# Fitting a nanobody to a ferredoxin surface

A tryptophan on a short helix is the landmark of this site, with small helical residues on one side and a partly charged sheet on the other. The target is a 2Fe-2S ferredoxin-type domain-containing protein from Alphaproteobacteria, and the binder is a nanobody. All structures and binding changes described here are computed, not measured.

Target sequence: MVWIEFVTPSGDVRRVEASEGESLMQAAVRHQVEGIEAACGGSMSCGTCHAWISEPWSAALPQPEEGERSILDFGVHIRPQSRLTCQIQVSAALDGARIEVPPSQS

Starting nanobody: QVQLQESGGGLVQAGGSLRLSCAASGSSFEIVAAGWYRQAPGKQRELVAAINRLGYTIYANSVKGRFTISRDNAANTVYLQMNSLKPEDTAVYYCNVQVRFGYDWSDEYWGQGTQVTVSS

Here is the predicted structure of the unmutated complex.
Amino acid sequence: MVWIEFVTPSGDVRRVEASEGESLMQAAVRHQVEGIEAACGGSMSCGTCHAWISEPWSAALPQPEEGERSILDFGVHIRPQSRLTCQIQVSAALDGARIEVPPSQS
Amino acid sequence: QVQLQESGGGLVQAGGSLRLSCAASGSSFEIVAAGWYRQAPGKQRELVAAINRLGYTIYANSVKGRFTISRDNAANTVYLQMNSLKPEDTAVYYCNVQVRFGYDWSDEYWGQGTQVTVSS
Repeated sequence: MVWIEFVTPSGDVRRVEASEGESLMQAAVRHQVEGIEAACGGSMSCGTCHAWISEPWSAALPQPEEGERSILDFGVHIRPQSRLTCQIQVSAALDGARIEVPPSQS
Repeated sequence: QVQLQESGGGLVQAGGSLRLSCAASGSSFEIVAAGWYRQAPGKQRELVAAINRLGYTIYANSVKGRFTISRDNAANTVYLQMNSLKPEDTAVYYCNVQVRFGYDWSDEYWGQGTQVTVSS
């Protein structure tokens, strides 16, 4: 069991229990985290699962693949820590990590 | 609240070793994650090593193989074992802990810093 802290657009912090192997987006949606739209259901065609992954644990994640980077390039509120949460599997490296949800997905 | 006490710094010759300690005190808390950062004069603070609740560790490339982060949860203490020290490791080292009070989300605390000086 991995504990992840989502920071919602309203500023609330939600601690979410997630299973290794599910996507970060799946955990957020299952716990109804505000601001994760997931319009394409995680197929990586829409970019509405965008979040900022806090340091230092962002560095423990695999680099985004070229397809993910391409979608992020057209997104809003993009930062160096931007990721598509549908592309991140929950792992032990994310325990205690903060995941900030941007003010909007588009 | 949580207070951090750092120790173990000092002057050492190149090739030597030091062990930094960061003891956390306060009422009813759990260390969720911890790390060591360093800042040399005129440079930005940089991550050296971090460890989370499940024991997952990360290290800066410049210290991999030489430094080891560890934690003693019973003592609420975080350690950095620094071996094979080089002059470029000279910096003020800061302990950082992410703590949780009961069911709430975590908060971040910083130590005051301890000087490490490595002479050639």

Numbering runs sequentially along each chain, not by an antibody convention. At the start, the binder's CDR2 lies against the helices around the target's Trp57 and Ala92, while CDR3 meets the strands carrying the target's Glu5, Val13 and Arg98.

## The sheet and the helical patch

The first candidate has threonine in place of Ser106 in CDR3, and its predicted binding falls below that of the starting design. Serine hydrogen-bonds to the target's Glu5 and Arg98 through its backbone, with a further bond to Glu5. Threonine keeps these, adds a bond to Arg98 and packs against Glu5, so the contacts do not explain the decline.

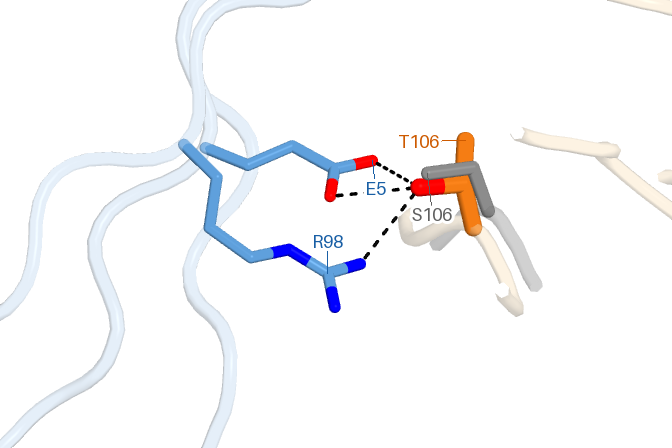
Threonine in place of Ser106 beside the target's Glu5 and Arg98, with the old side chain gray, the new one orange and target residues blue. Each close-up shows one of several predicted models, with close polar atoms joined by dashes; some don't hold up in repeat predictions, and the text doesn't count them.

With valine in place of Ile58 in CDR2, computed affinity declines. Isoleucine rests on the target's Pro56 and Trp57, whereas valine touches Ala60 instead. Being one carbon smaller, it probably covers this nonpolar patch less well.

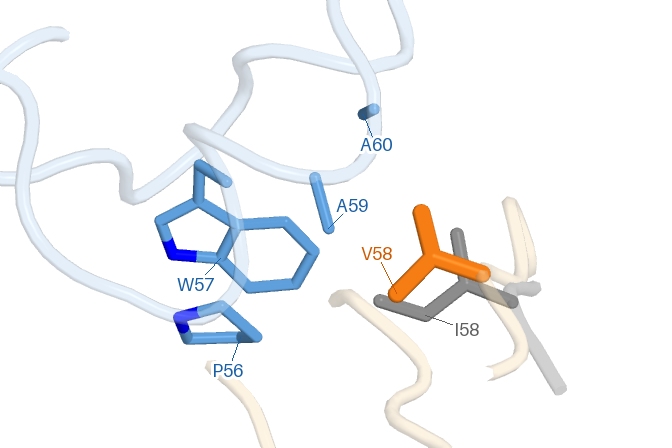
Valine in place of Ile58, with the target's Pro56, Trp57, Ala59 and Ala60.

Threonine in place of Ala33 in CDR1 is a predicted improvement and is carried forward. Alanine only grazes the target's Trp57, while threonine packs against it, plausibly filling a gap beside the ring. The binder's Ala50 and Asn52 give up their own packing on Trp57, and Asn52 gains a hydrogen bond to the backbone of the target's Ala93.

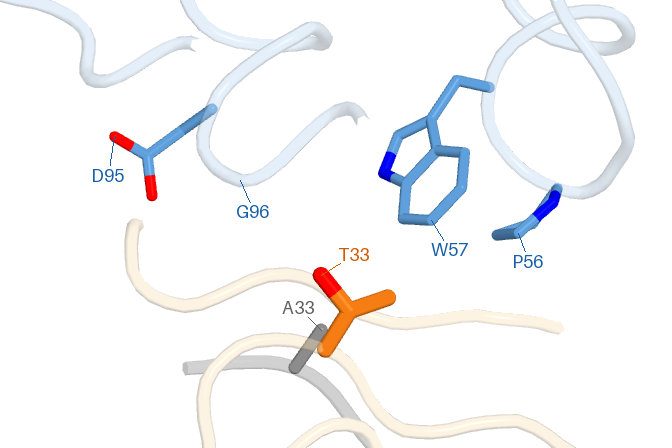
Threonine in place of Ala33, with the target's Pro56, Trp57, Asp95 and Gly96.

With leucine in place of Asn52 in CDR2, the modelled binder performs worse than the best design so far. Asparagine hydrogen-bonds to the backbone of the target's Ala92 and Ala93. Leucine packs on Trp57 and Ala93 but has no polar group to offer, which may leave those backbone atoms without a partner.

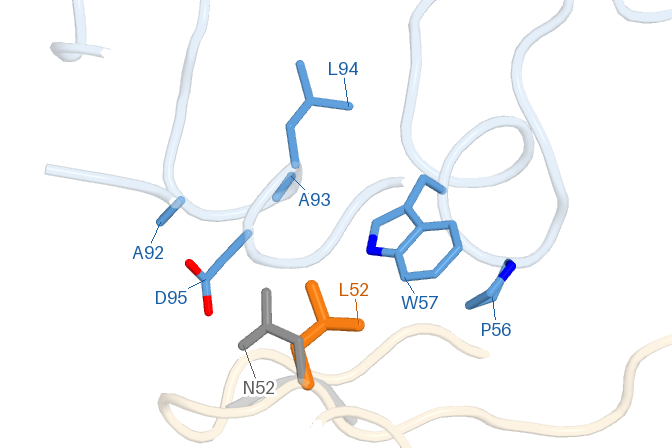
Leucine in place of Asn52, with the target's Trp57, Ala92 and Ala93.

## CDR3 from Val13 to Trp57

Proline in place of Trp105 gives a better predicted binder and is retained. Both side chains lie against the target's Val13, and no other contact changes. Proline might help by restricting the loop's shape, but the contacts themselves offer no explanation.

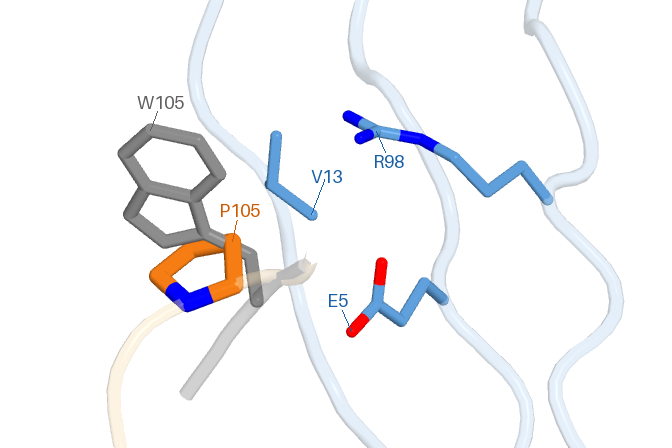
Proline in place of Trp105, with the target's Glu5, Val13 and Arg98.

Tryptophan in place of the binder's Gln98 is predicted to strengthen binding, and it joins Thr33 and Pro105 in the best design so far. Glutamine packs on the target's Trp57 and hydrogen-bonds to the backbone of Gly96. Tryptophan gives up that bond but stays against Trp57, with the binder's Thr33 also packing there. A broad aromatic surface seems to be worth more here than the hydrogen bond.

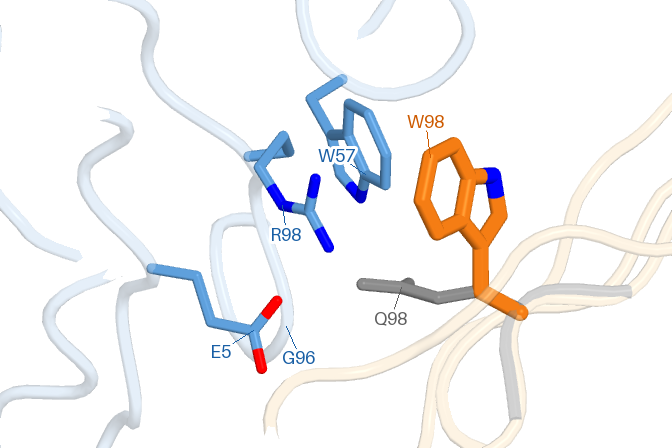
Tryptophan in place of Gln98, with the target's Glu5, Trp57, Gly96 and Arg98.

The candidate with proline in place of Arg100 is expected to underperform the best design so far. Arginine packs against the target's Arg15 despite their like charges, while proline only brushes the target's Arg98. The binder's Asp107 gains a salt bridge to that arginine, but Ser106 loses its bonds to Glu5, and Phe101 displaces Pro105 from Val13. Rearranging the loop apparently costs more than removing the repulsion saves.

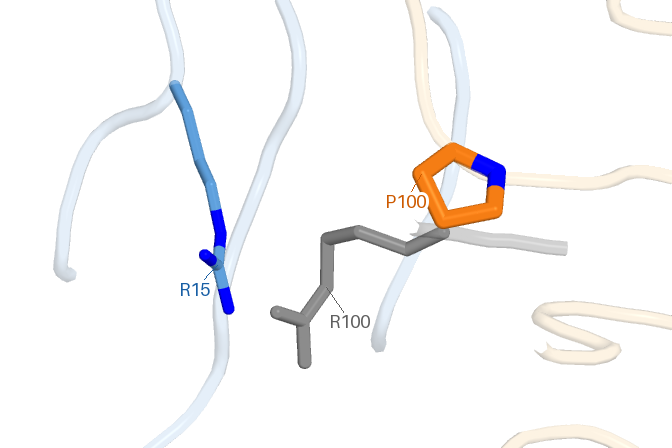
Proline in place of Arg100, with the target's Arg15.

With tryptophan back in place of Pro105, computed affinity is about level, so proline stays. Tryptophan touches the target's Glu5 as well as Val13, while the binder's Ser106 loses a hydrogen bond to the target's Arg98. Proline's earlier advantage does not recur now that the binder carries Trp98, so it may depend on the rest of the loop.

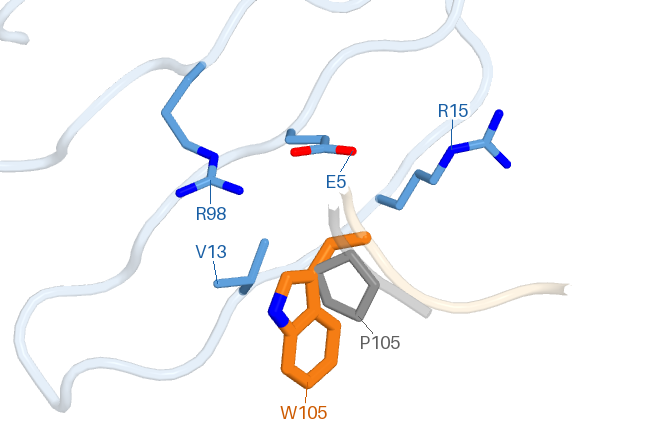
Tryptophan in place of Pro105, with the target's Glu5, Val13, Arg15 and Arg98.

Lysine in place of Pro105 is a step backward in predicted binding. It finds no lasting contact, and neighbouring Ser106 loses its backbone bonds to the target's Glu5 and Arg98. Proline and tryptophan both present a ring to the target's nonpolar Val13, a role that a flexible, charged chain seems to fill poorly.

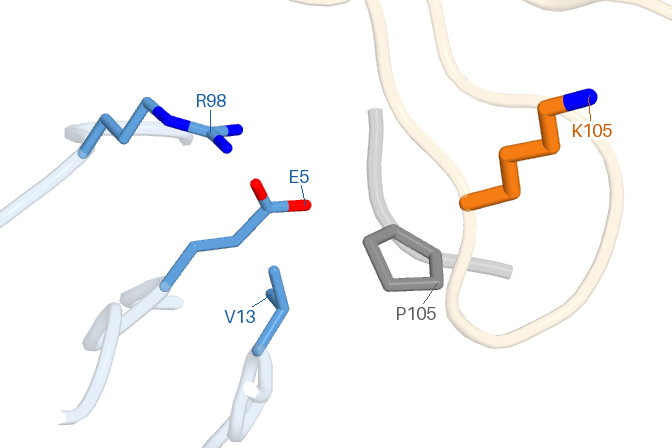
Lysine in place of Pro105, with the target's Glu5, Val13 and Arg98.

With glycine in place of Asp104, the modelled binder performs on par with the best design so far, and the substitution is not adopted. Aspartate hardly reaches the target's Glu5, and glycine is similarly marginal near Glu5 and Arg15. Although the binder's Ser106 loses a bond to the target's Arg98, the side chain at 104 appears to contribute little.

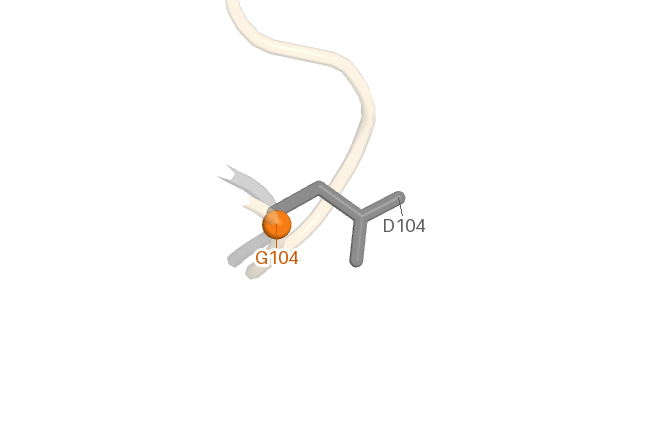
Glycine in place of Asp104, with no target residue close enough to be drawn.

## CDR2 along Asp95 and the helices

Proline in place of Arg53 makes a worse predicted binder. Arginine forms a salt bridge with the target's Asp95, packs against it and hydrogen-bonds to the backbone of Met1. Proline keeps only the packing, so the loss of charge pairing and hydrogen bonding is the likely cause.

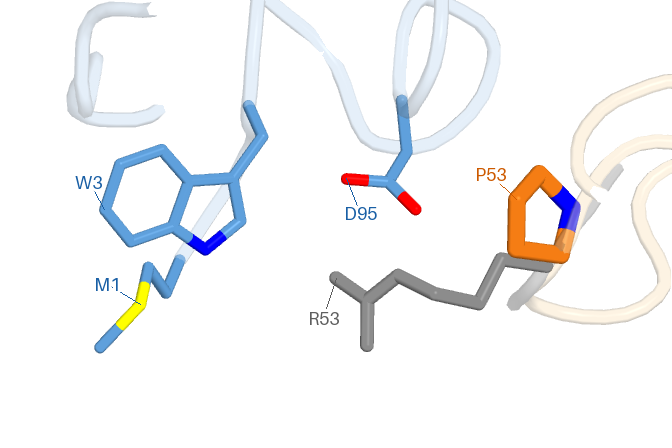
Proline in place of Arg53, with the target's Met1, Trp3 and Asp95.

Phenylalanine in place of Leu54 is predicted to weaken binding. Leucine lies against the target's Ala92 and Asp95, but phenylalanine touches only Asp95, and the binder's Asn52 loses its bond to Ala93. The larger, flat ring may unsettle the loop's fit along this helix.

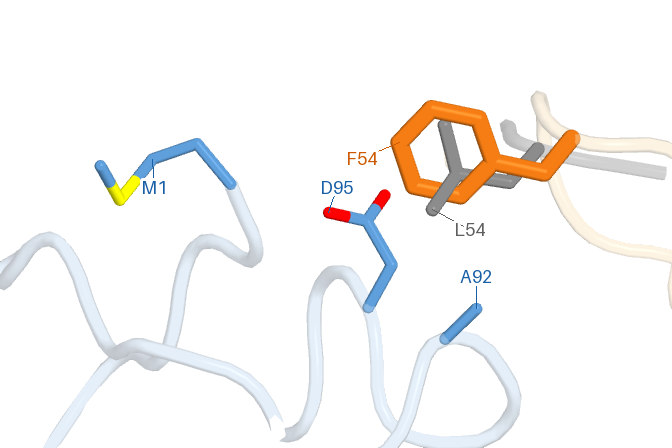
Phenylalanine in place of Leu54, with the target's Met1, Ala92 and Asp95.

With glutamate in place of Ala50, predicted binding falls far below that of the best design so far. Alanine sits against the target's Pro56, whereas the glutamate candidate cannot be placed reliably on the target, so its contacts are unknown. A longer, charged side chain is plausibly hard to bury beside Pro56 and Trp57.

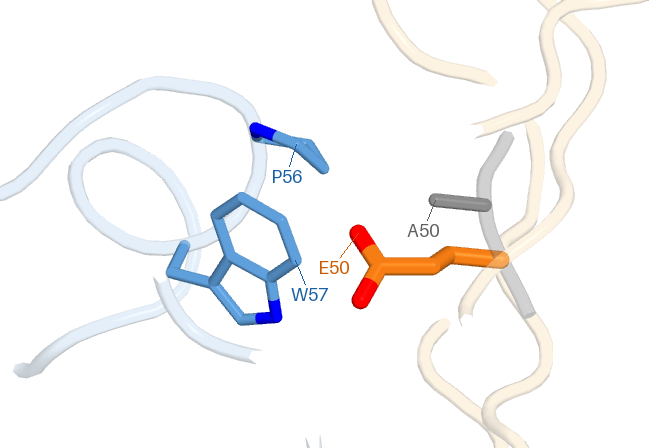
Glutamate in place of Ala50, with the target's Pro56 and Trp57.

Leucine in place of Ile58 leaves computed affinity about the same, and isoleucine stays. In the best design so far, isoleucine now rests on the target's Ala59 and Ala60, and leucine does likewise. Together with the valine result, this suggests that size matters more here than where the side chain branches.

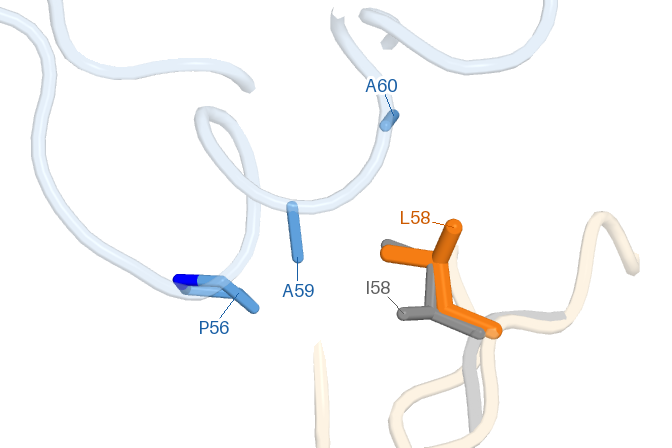
Leucine in place of Ile58, with the target's Pro56, Ala59 and Ala60.

## CDR3 around the target's Arg98

Leucine in place of the binder's Trp98 is a large step backward in predicted binding. Leucine still touches the target's Trp57 and also meets its Arg98, but the binder's Ser106 loses a bond to that arginine and its Leu47 leaves the target's Glu55. Since tryptophan outdoes both glutamine and leucine, its broad ring probably supplies something that nonpolar character alone does not.

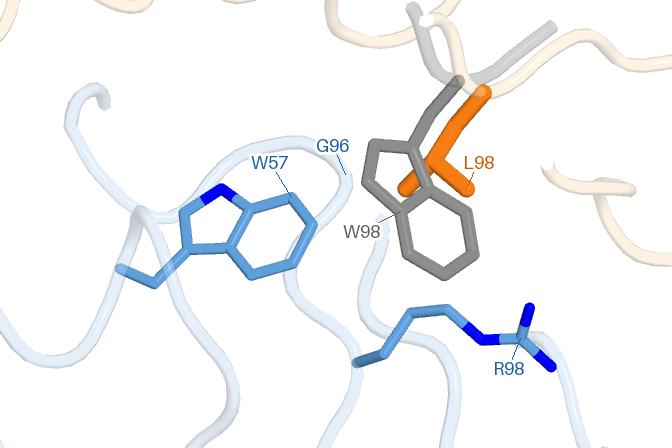
Leucine in place of Trp98, with the target's Trp57, Gly96 and Arg98.

With tryptophan in place of Ser106, the modelled binder performs worse. The ring spreads over the target's Trp3, Ile4, Glu5, Gly96 and Arg98, but serine's hydrogen bonds to Arg98 disappear while those to Glu5 remain. Contacts shift as far away as the binder's Asn52, which loses its bond to Ala93. Threonine also fares worse here, suggesting that extra bulk is unwelcome even when it adds contacts.

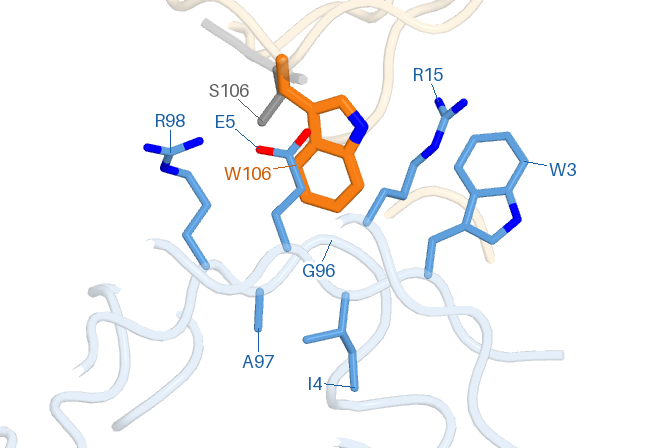
Tryptophan in place of Ser106, with the target's Trp3, Ile4, Glu5, Gly96 and Arg98.

## The whole interface

The best design overall carries threonine in place of Ala33, tryptophan in place of Gln98 and proline in place of Trp105. Its predicted binding is far better than that of the start, and its interface is modelled with confidence.

Final nanobody: QVQLQESGGGLVQAGGSLRLSCAASGSSFEIVTAGWYRQAPGKQRELVAAINRLGYTIYANSVKGRFTISRDNAANTVYLQMNSLKPEDTAVYYCNVWVRFGYDPSDEYWGQGTQVTVSS

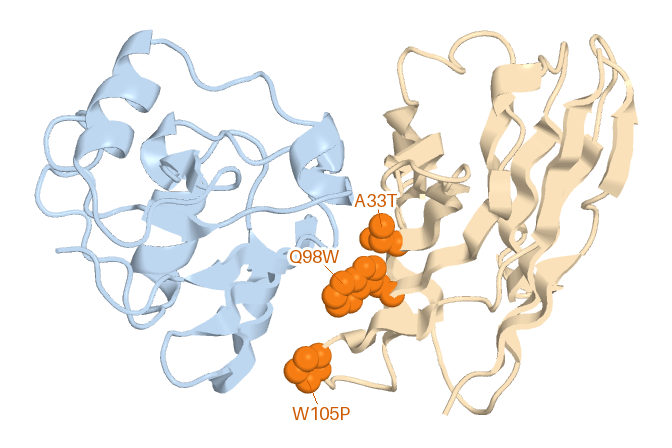
The whole final complex, with the target pale blue, the binder pale orange and the side chains that differ from the start as orange spheres.

The predictions favor a binder that packs closely around the target's Trp57, using threonine at binder position 33 and a large aromatic ring at 98. Along the same helix, they favor alanine at 50 against the target's Pro56, and isoleucine or leucine at 58. In the rest of CDR2, the binder's Asn52 supplies hydrogen bonds to the target's backbone, Arg53 pairs with the target's Asp95, and Leu54 fits against its Ala92.

On the sheet, they favor a small serine at binder position 106, bonded to the target's Glu5 and Arg98, and proline or tryptophan at 105 over its Val13. Position 104 tolerates glycine. Above all, the predictions argue against glutamate at 50 and leucine at 98. They also disfavor lysine at 105, proline at 53 or 100, leucine at 52, a smaller side chain at 58, and added bulk at 54 or 106.